Side-chain swaps in a minibinder against a DUF503 domain-containing protein

The binder covers a largely hydrophobic sheet on its target, a DUF503 domain-containing protein, along with both chain ends and some bordering charged residues.

Target: MNVGVCKLTLRLPENQNLKGKRRVVKSLCERIRIKFNVAIAEVGNNDKWQVATLGITCVSNSNRQVEQALDQVISYIEVSRMDVEMVECEVEAISGF

Starting binder, 63 residues: MRSMESMFKALEEMLDEMAEGSSDKEIVEFFFTLFRLYRRANEEQRERIAEIGKKLVKIVLSQ

The two are predicted to dock like this:
């Protein structure tokens, strides 16, 4: 099996409190879980109002499918939310799991 | 810092608990930990990490 991981750093420049950030992040993660075969969660900057770090993992028997799924999730985030800005994206994959 | 062997044993114990059910956050954080360890591991340690990773993949695919 192939495993891909993606670490995304997002900014929410218009968000004004922690409850608002968590609501946006929760909604985004829920939609991504429905649309894509990935696991996704906030993994850093949990206490920041305007910054969220998301972790995404994808498992497939095809490395190409792992790469495509992660690219699709990244593209979805970039085009679907005007209140979210992608600042940093790190992608890595390991074969033989 | 704990030894790599001590960390592997702790990770295997966590997998036993996760087999009963796991959240996306637990899955993501576990894979991030495996990848972080893999970057710094020697060949023998990487084989051990791959064994742990196979168990986590089975949990993911069973959910």
């Amino acid at each position: 099996m192939n495993v891909g991981v993606c670490k995304l750093t997002l900014r929410l420049p218009e968000n004004q409190n922690l409850k608002g950030k968590r609501r946006v992040v929760k909604s985004l993660c829920e939609r991504i879980r429905i649309k894509f075969n990935v696991a996704i969660a906030e993994v850093g900057n949990n206490d920041k109002w305007q910054v969220a770090t998301l972790g995404i993992t994808c498992v497939s028997n095809s490395n190409r499918q792992v790469e495509q799924a992660l690219d699709q999730v990244i593209s979805y985030i970039e085009v679907s939310r005007m209140d979210v800005e992608m600042v940093e994206c790190e992608v890595e994959a390991i074969s033989g799991f | 810092m704990r030894s790599m062997e001590s960390m592997f044993k702790a990770l295997e114990e966590m997998l036993d608990e996760m087999a009963e059910g796991s959240s996306d956050k637990e899955i993501v954080e576990f894979f991030f930990t495996l990848f972080r360890l893999y970057r710094r591991a020697n060949e023998e340690q990487r084989e051990r990490i791959a064994e742990i990773g196979k168990k986590l993949v089975k949990i993911v695919l069973s959910q």

The binder's second helix crosses the sheet between salt bridges to target R33 and E92, while its third meets target M1, V59 and F97. All structures and outcomes here are computed predictions, untested by experiment. Each variant is compared with the parent sequence, the best design so far, and swaps always name binder residues.

1. Y38T+R39V pushes predicted binding sharply downward. In the parent, binder Y38 rests on target I94 and binder R39 pairs with target E92. The variant has no reliable pose. Losing the ring, the charge or both could be responsible.

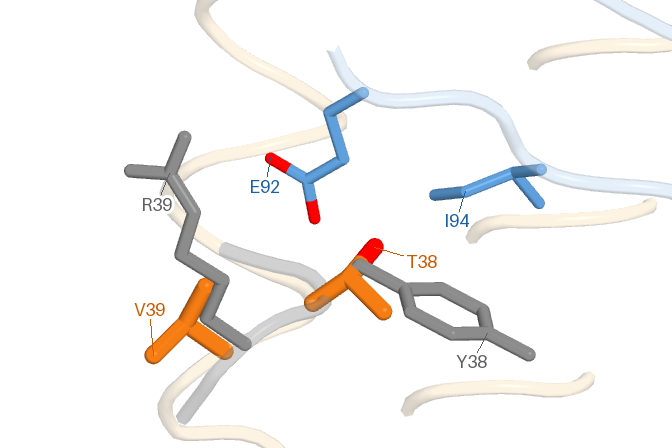
Y38T+R39V overlaid on the parent pose near target E92 and I94, with old side chains gray, new ones orange and target residues blue. Throughout, dashed lines are the polar contacts of just the one model drawn; the description keeps to bonds found in a majority of the models.

2. The predicted binding verdict on V28I is much worse. Isoleucine keeps valine's contacts with target A39, I40, G55 and T57 and adds A41, while binder F35 gains target F97. The contacts do not explain the drop, though space against the sheet may be tight.

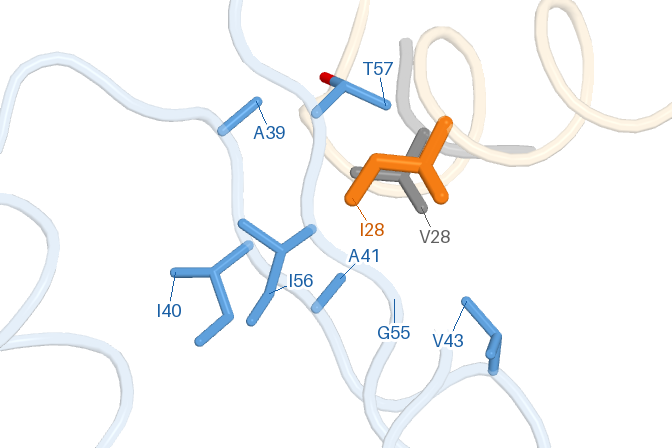
V28I among target A39, I40, A41, G55 and T57.

3. D24A+R39M yields a far looser predicted binder. Binder D24 normally pairs with target R33 and hydrogen-bonds to the target's I40 backbone. No dependable placement emerges, plausibly because neutral side chains can form neither that salt bridge nor the one to target E92.

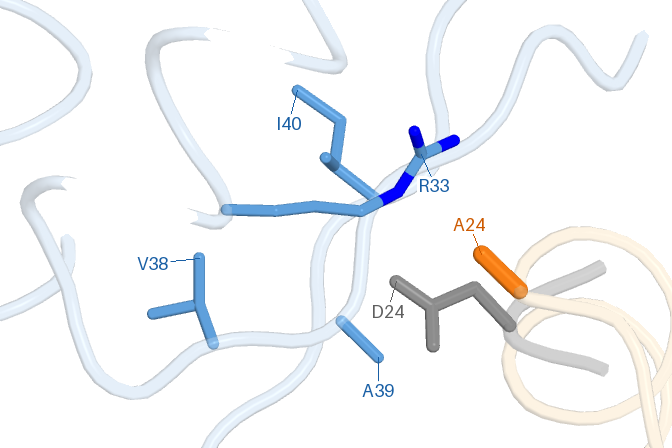
D24A beside target R33, A39 and I40.

4. When D24W+E29Y+F32D+G53F is introduced, the modelled complex is far weaker. The binder sits differently, with its Y29 reaching target E78, V79 and M82 and the other new residues making no lasting contact. Gone are the D24 salt bridge and the packing of binder F32 against target V5, K7 and G55, which may have held the earlier pose.

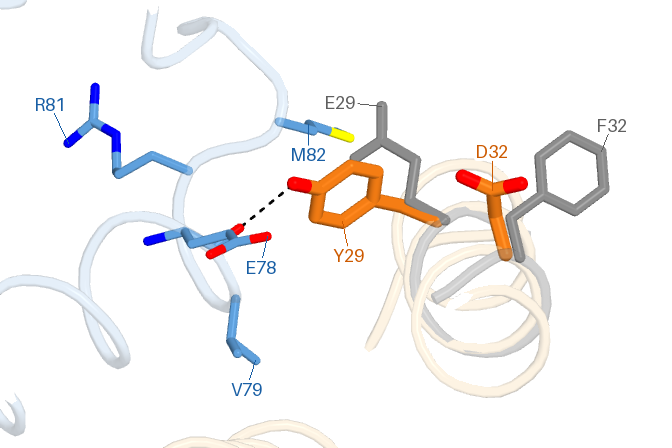
F32D+E29Y near target E78, V79 and M82, with the old binder overlaid on the new pose.

5. L34Y pushes predicted binding downward. Leucine only grazes target F97, whereas tyrosine presses against it and binder F31 loses its own contact there. The larger ring may displace a more useful interaction.

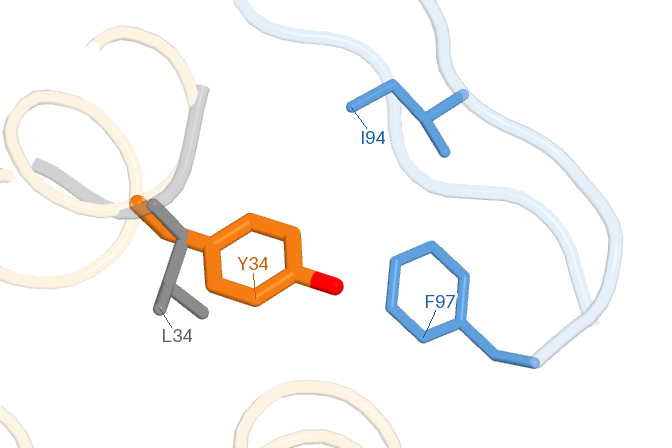
L34Y beside target I94 and F97.

6. The computed verdict on D24K+K25L+F32V+R39K is much poorer binding. No trustworthy pose results. On the parent geometry, binder K24 would face the like charge of target R33, and binder V32 would cover less sheet than phenylalanine. Neither effect is isolated.

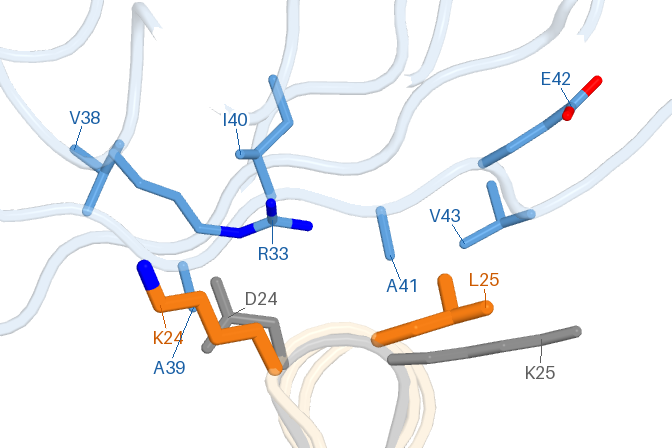
D24K+K25L overlaid on the parent pose near target R33, I40 and A41.

7. V57T yields a tighter predicted binder. Threonine is about valine's size and keeps the contacts with target M1, V59 and F97, while adding a hydrogen bond to the F97 backbone, a plausible source of the gain. Binder L34 and Y38 also pick up target F97, and binder L61 gains target V59. The swap enters the parent sequence.

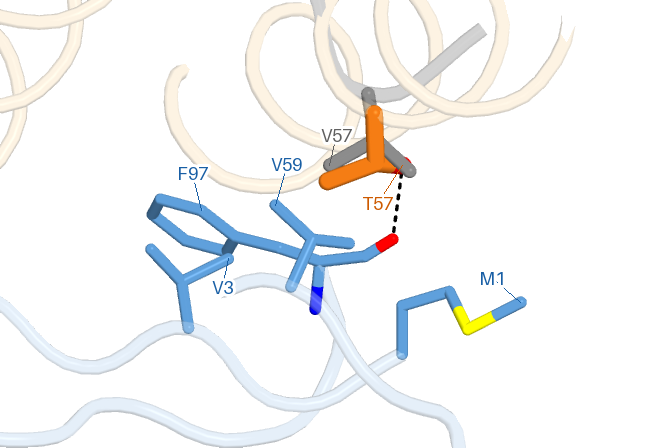
V57T among target M1, V59 and F97.

8. With V28E+T57Y, the complex is expected to be far weaker, and its geometry is uncertain. Glutamate would bury a charge where binder V28 meets the sheet, and tyrosine probably cannot reproduce threonine's short reach to the target F97 backbone.

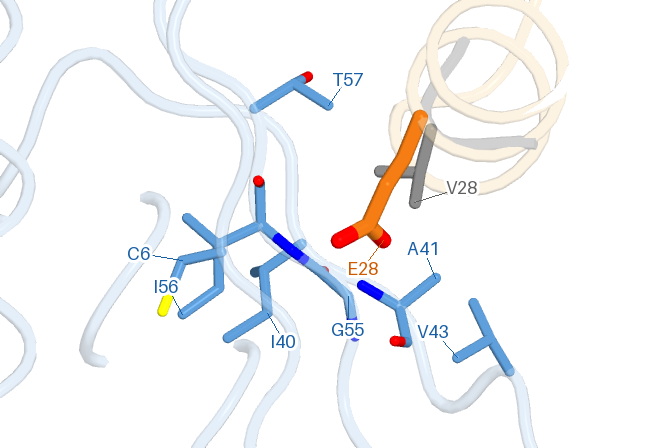
V28E overlaid on the parent pose near target I40, A41, G55 and T57.

9. V28M+F32T+A50N+K54F sends predicted binding steeply down, leaving no settled pose. Binder V28 and F32 cover the sheet around target G55 in the parent, while binder A50 and K54 touch target F97. Packing may suffer in either patch.

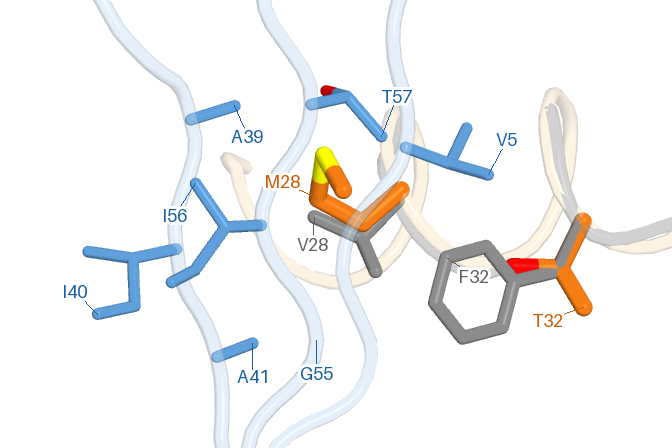
V28M+F32T overlaid on the parent pose near target V5, A39, G55 and T57.

10. The verdict on R39K+K55R is improved predicted binding. Lysine preserves arginine's salt bridge to target E92, and binder position 55 has no persistent target contact before or after. The contacts leave the gain unexplained. Both swaps are carried forward.

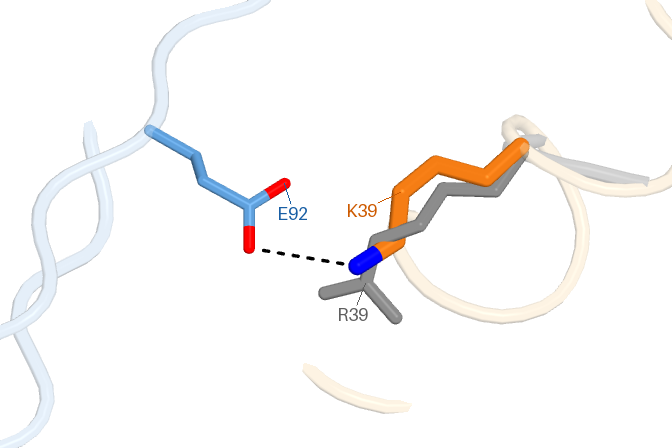
R39K opposite target E92.

11. I27Y+T57I+V60L+L61W gives a much looser binder in the model, with no clear placement. Isoleucine lacks the hydroxyl of binder T57, and the other swaps add bulk near target A39, V59 and M1. Crowding or the loss of the hydrogen bond could contribute.

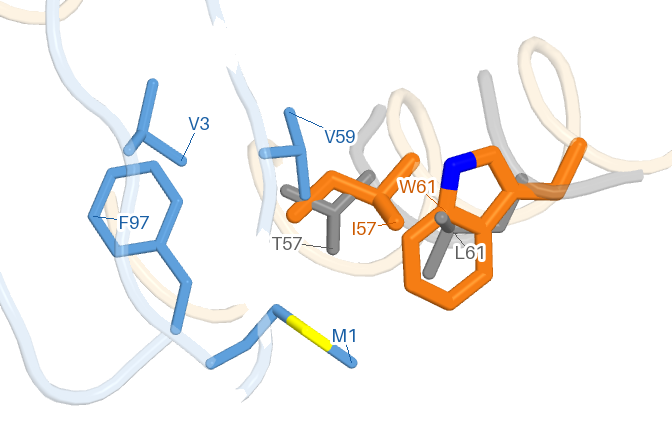
T57I+L61W near target M1, V59 and F97.

12. When S22A+F31A+T33S+L56F is introduced, the predicted complex is tighter. Binder F31 covers target V3, T57, V59 and F97 in the parent, but alanine keeps only target T57. The new binder F56 reaches target V3 and T57, suggesting that a ring from the third helix fills the vacated space. Nearby packing shifts: binder I27 takes over target T57 from binder V28, binder V60 gains target V59, and binder Y38 and A50 leave target F97. Binder positions 22 and 33 stay off the interface. All four swaps join the parent sequence.

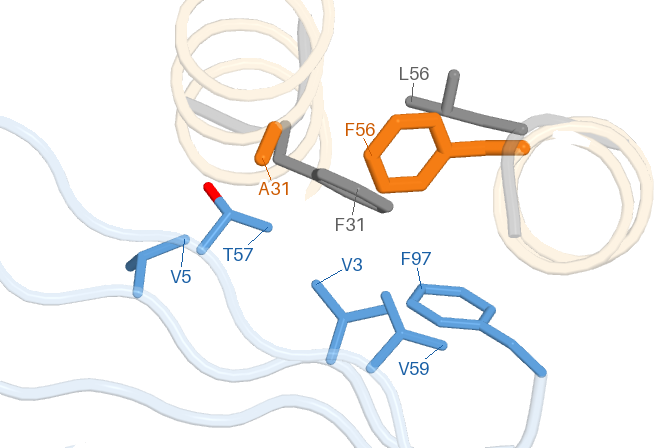
F31A+L56F over target V3, T57, V59 and F97.

13. F35Y+G53F+K54R+T57L drives predicted binding far down. Binder F35 spans target V3, V5, E92, A93 and I94. Tyrosine keeps only E92 and I94 and hydrogen-bonds to that glutamate, while binder K39 loses its salt bridge. The hydroxyl may draw the ring off the hydrophobic patch. New contacts from binder F53 to target M1, V3 and F97 do not rescue the combination.

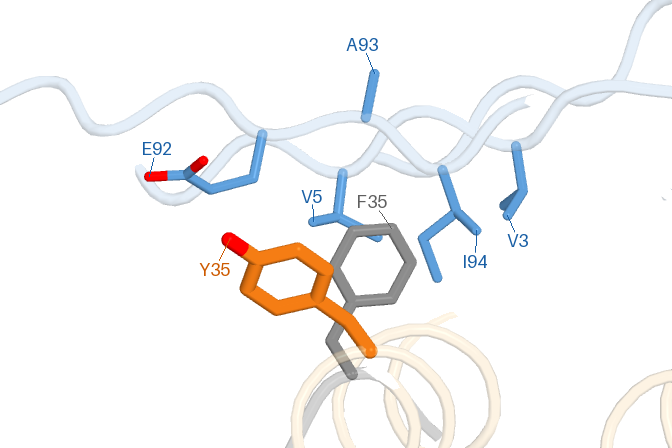
F35Y among target V3, V5, E92 and I94.

14. For A31M+F35N, the modelled verdict is much weaker binding, without a credible pose. Small, polar asparagine seems a poor substitute for a ring over target V3, V5 and I94, and methionine may compete for space with binder F56.

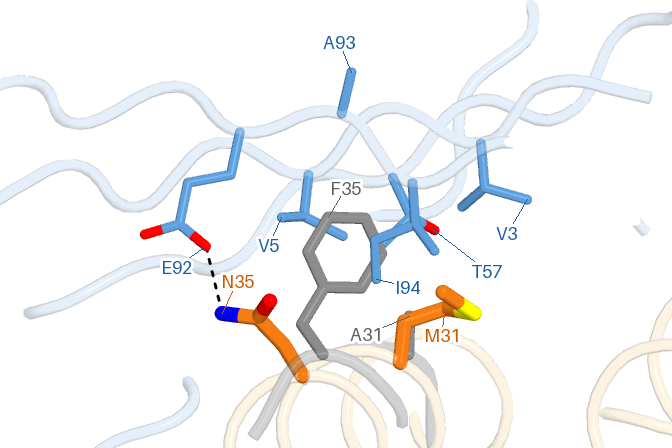
F35N+A31M near target V3, V5, T57 and I94.

15. V28R+F32I yields a binder predicted to be far looser, and its position is unresolved. Arginine would put a long, charged chain in valine's compact site by target A39 and I40, while isoleucine lacks the flat face that covers target V5, K7 and G55.

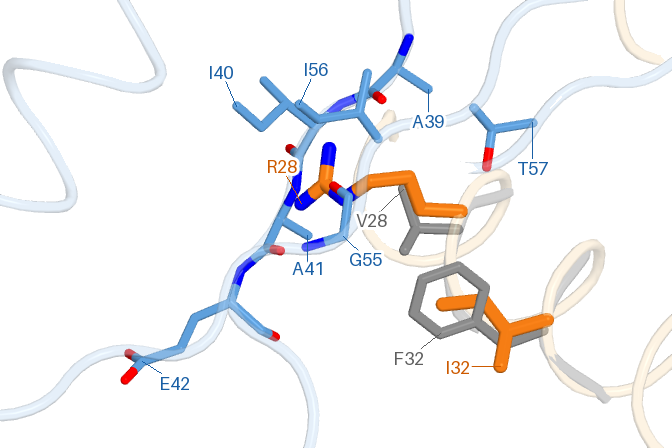
F32I+V28R overlaid on the parent pose near target A39, I40, A41 and G55.

16. Once I27P is introduced, the computed complex is far weaker and has no well-defined arrangement. Binder I27 lies against target A39 and T57 in the parent. Proline offers less packing surface and lacks a backbone amide hydrogen, so it may also distort the second helix.

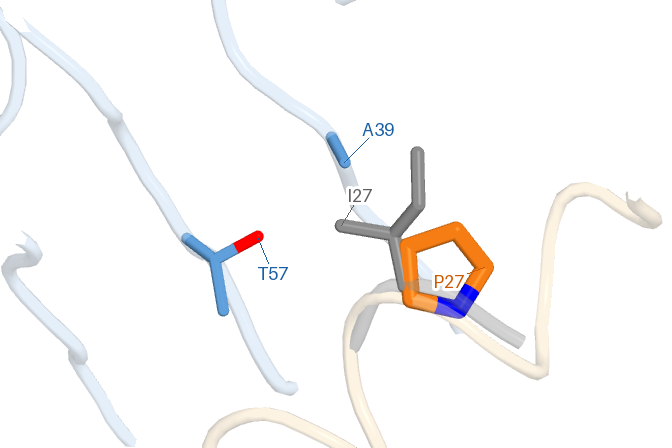
I27P beside target A39 and T57.

17. L61W moves predicted binding essentially nowhere. Tryptophan retains target M1 and V59 and adds S60. Binder T57 gains target F97, while binder F56 loses target T57. This edge appears to accept bulk without rewarding it, and the parent sequence keeps leucine.

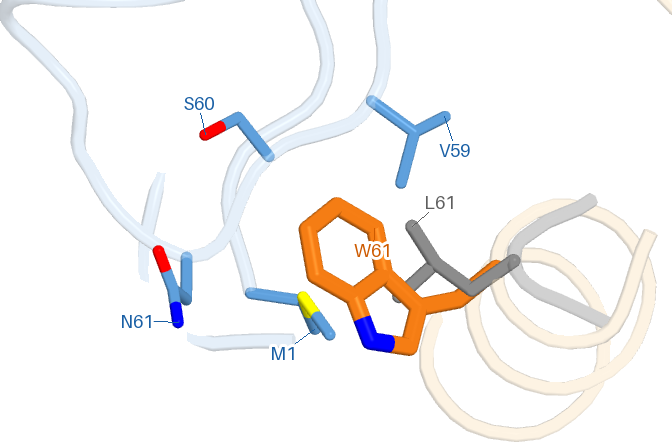
L61W near target M1, V59 and S60.

18. The predicted verdict on K9E+A31F+K39R+T57V is greatly worsened binding. Restored binder F31 covers target V3, T57 and V59, while binder F56 loses target V3 and T57, so the rings may compete. Binder R39 and V57 keep their predecessors' contacts, and binder E9 makes no steady ones. The damage cannot be assigned to one swap.

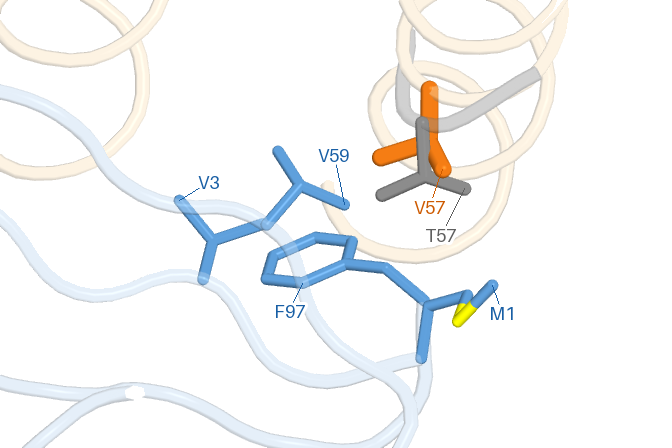
T57V among target M1, V3, V59 and F97.

19. L34R+F35H+Y38Q+F56Q yields a far looser predicted binder that cannot be placed with confidence. Polar or charged side chains replace those covering target V3, V5, T57, I94 and F97, probably stripping away much of the hydrophobic interface.

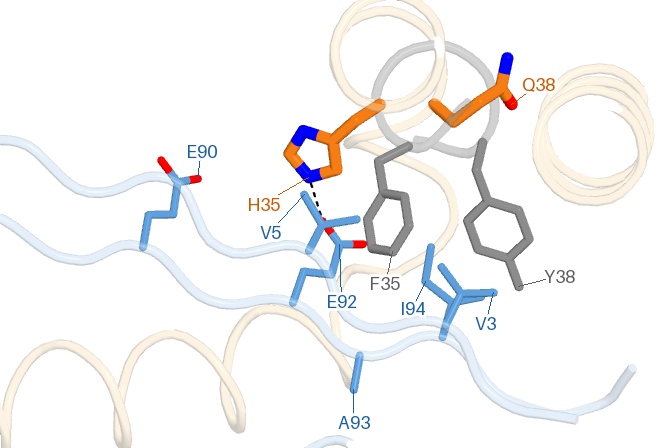
F35H+Y38Q near target V3, V5, E92 and I94.

The best design is variant 12, which carries S22A+F31A+T33S+R39K+K55R+L56F+V57T. It is predicted to bind far better than the start, with a confidently modelled interface.

Final binder: MRSMESMFKALEEMLDEMAEGASDKEIVEFAFSLFRLYKRANEEQRERIAEIGKRFTKIVLSQ

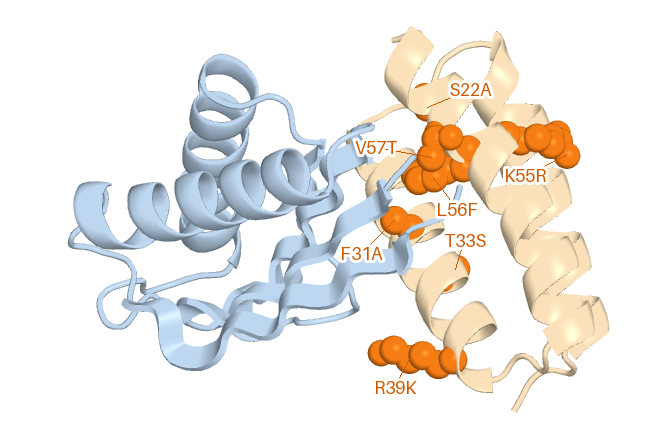
The final complex, with the target pale blue, the binder pale orange and side chains that differ from the start as orange spheres.

The predictions favor a hydrophobic binder face held between complementary charges: D24 against target R33 and the I40 backbone, and K39 against target E92. Between them, binder I27 and compact V28 sit by target A39, while binder F32 and F35 cover the sheet around target V5. Binder L34 and Y38 meet target F97 and I94, respectively. Support for most of these choices comes from combined swaps.

On the third helix, the predictions favor binder F56 over target V3, apparently with a small residue at binder position 31 to leave it room. Threonine is preferred to valine at binder position 57, beside target M1 and V59, although its hydrogen bond to target F97 does not persist in the final model. Binder position 61 accepts leucine or tryptophan. Single swaps argue against isoleucine at binder position 28, tyrosine at 34 and proline at 27. Combined swaps also caution against charge at 28, polar replacements for the phenylalanines, rings at both 31 and 56, and giving up the flanking salt bridges.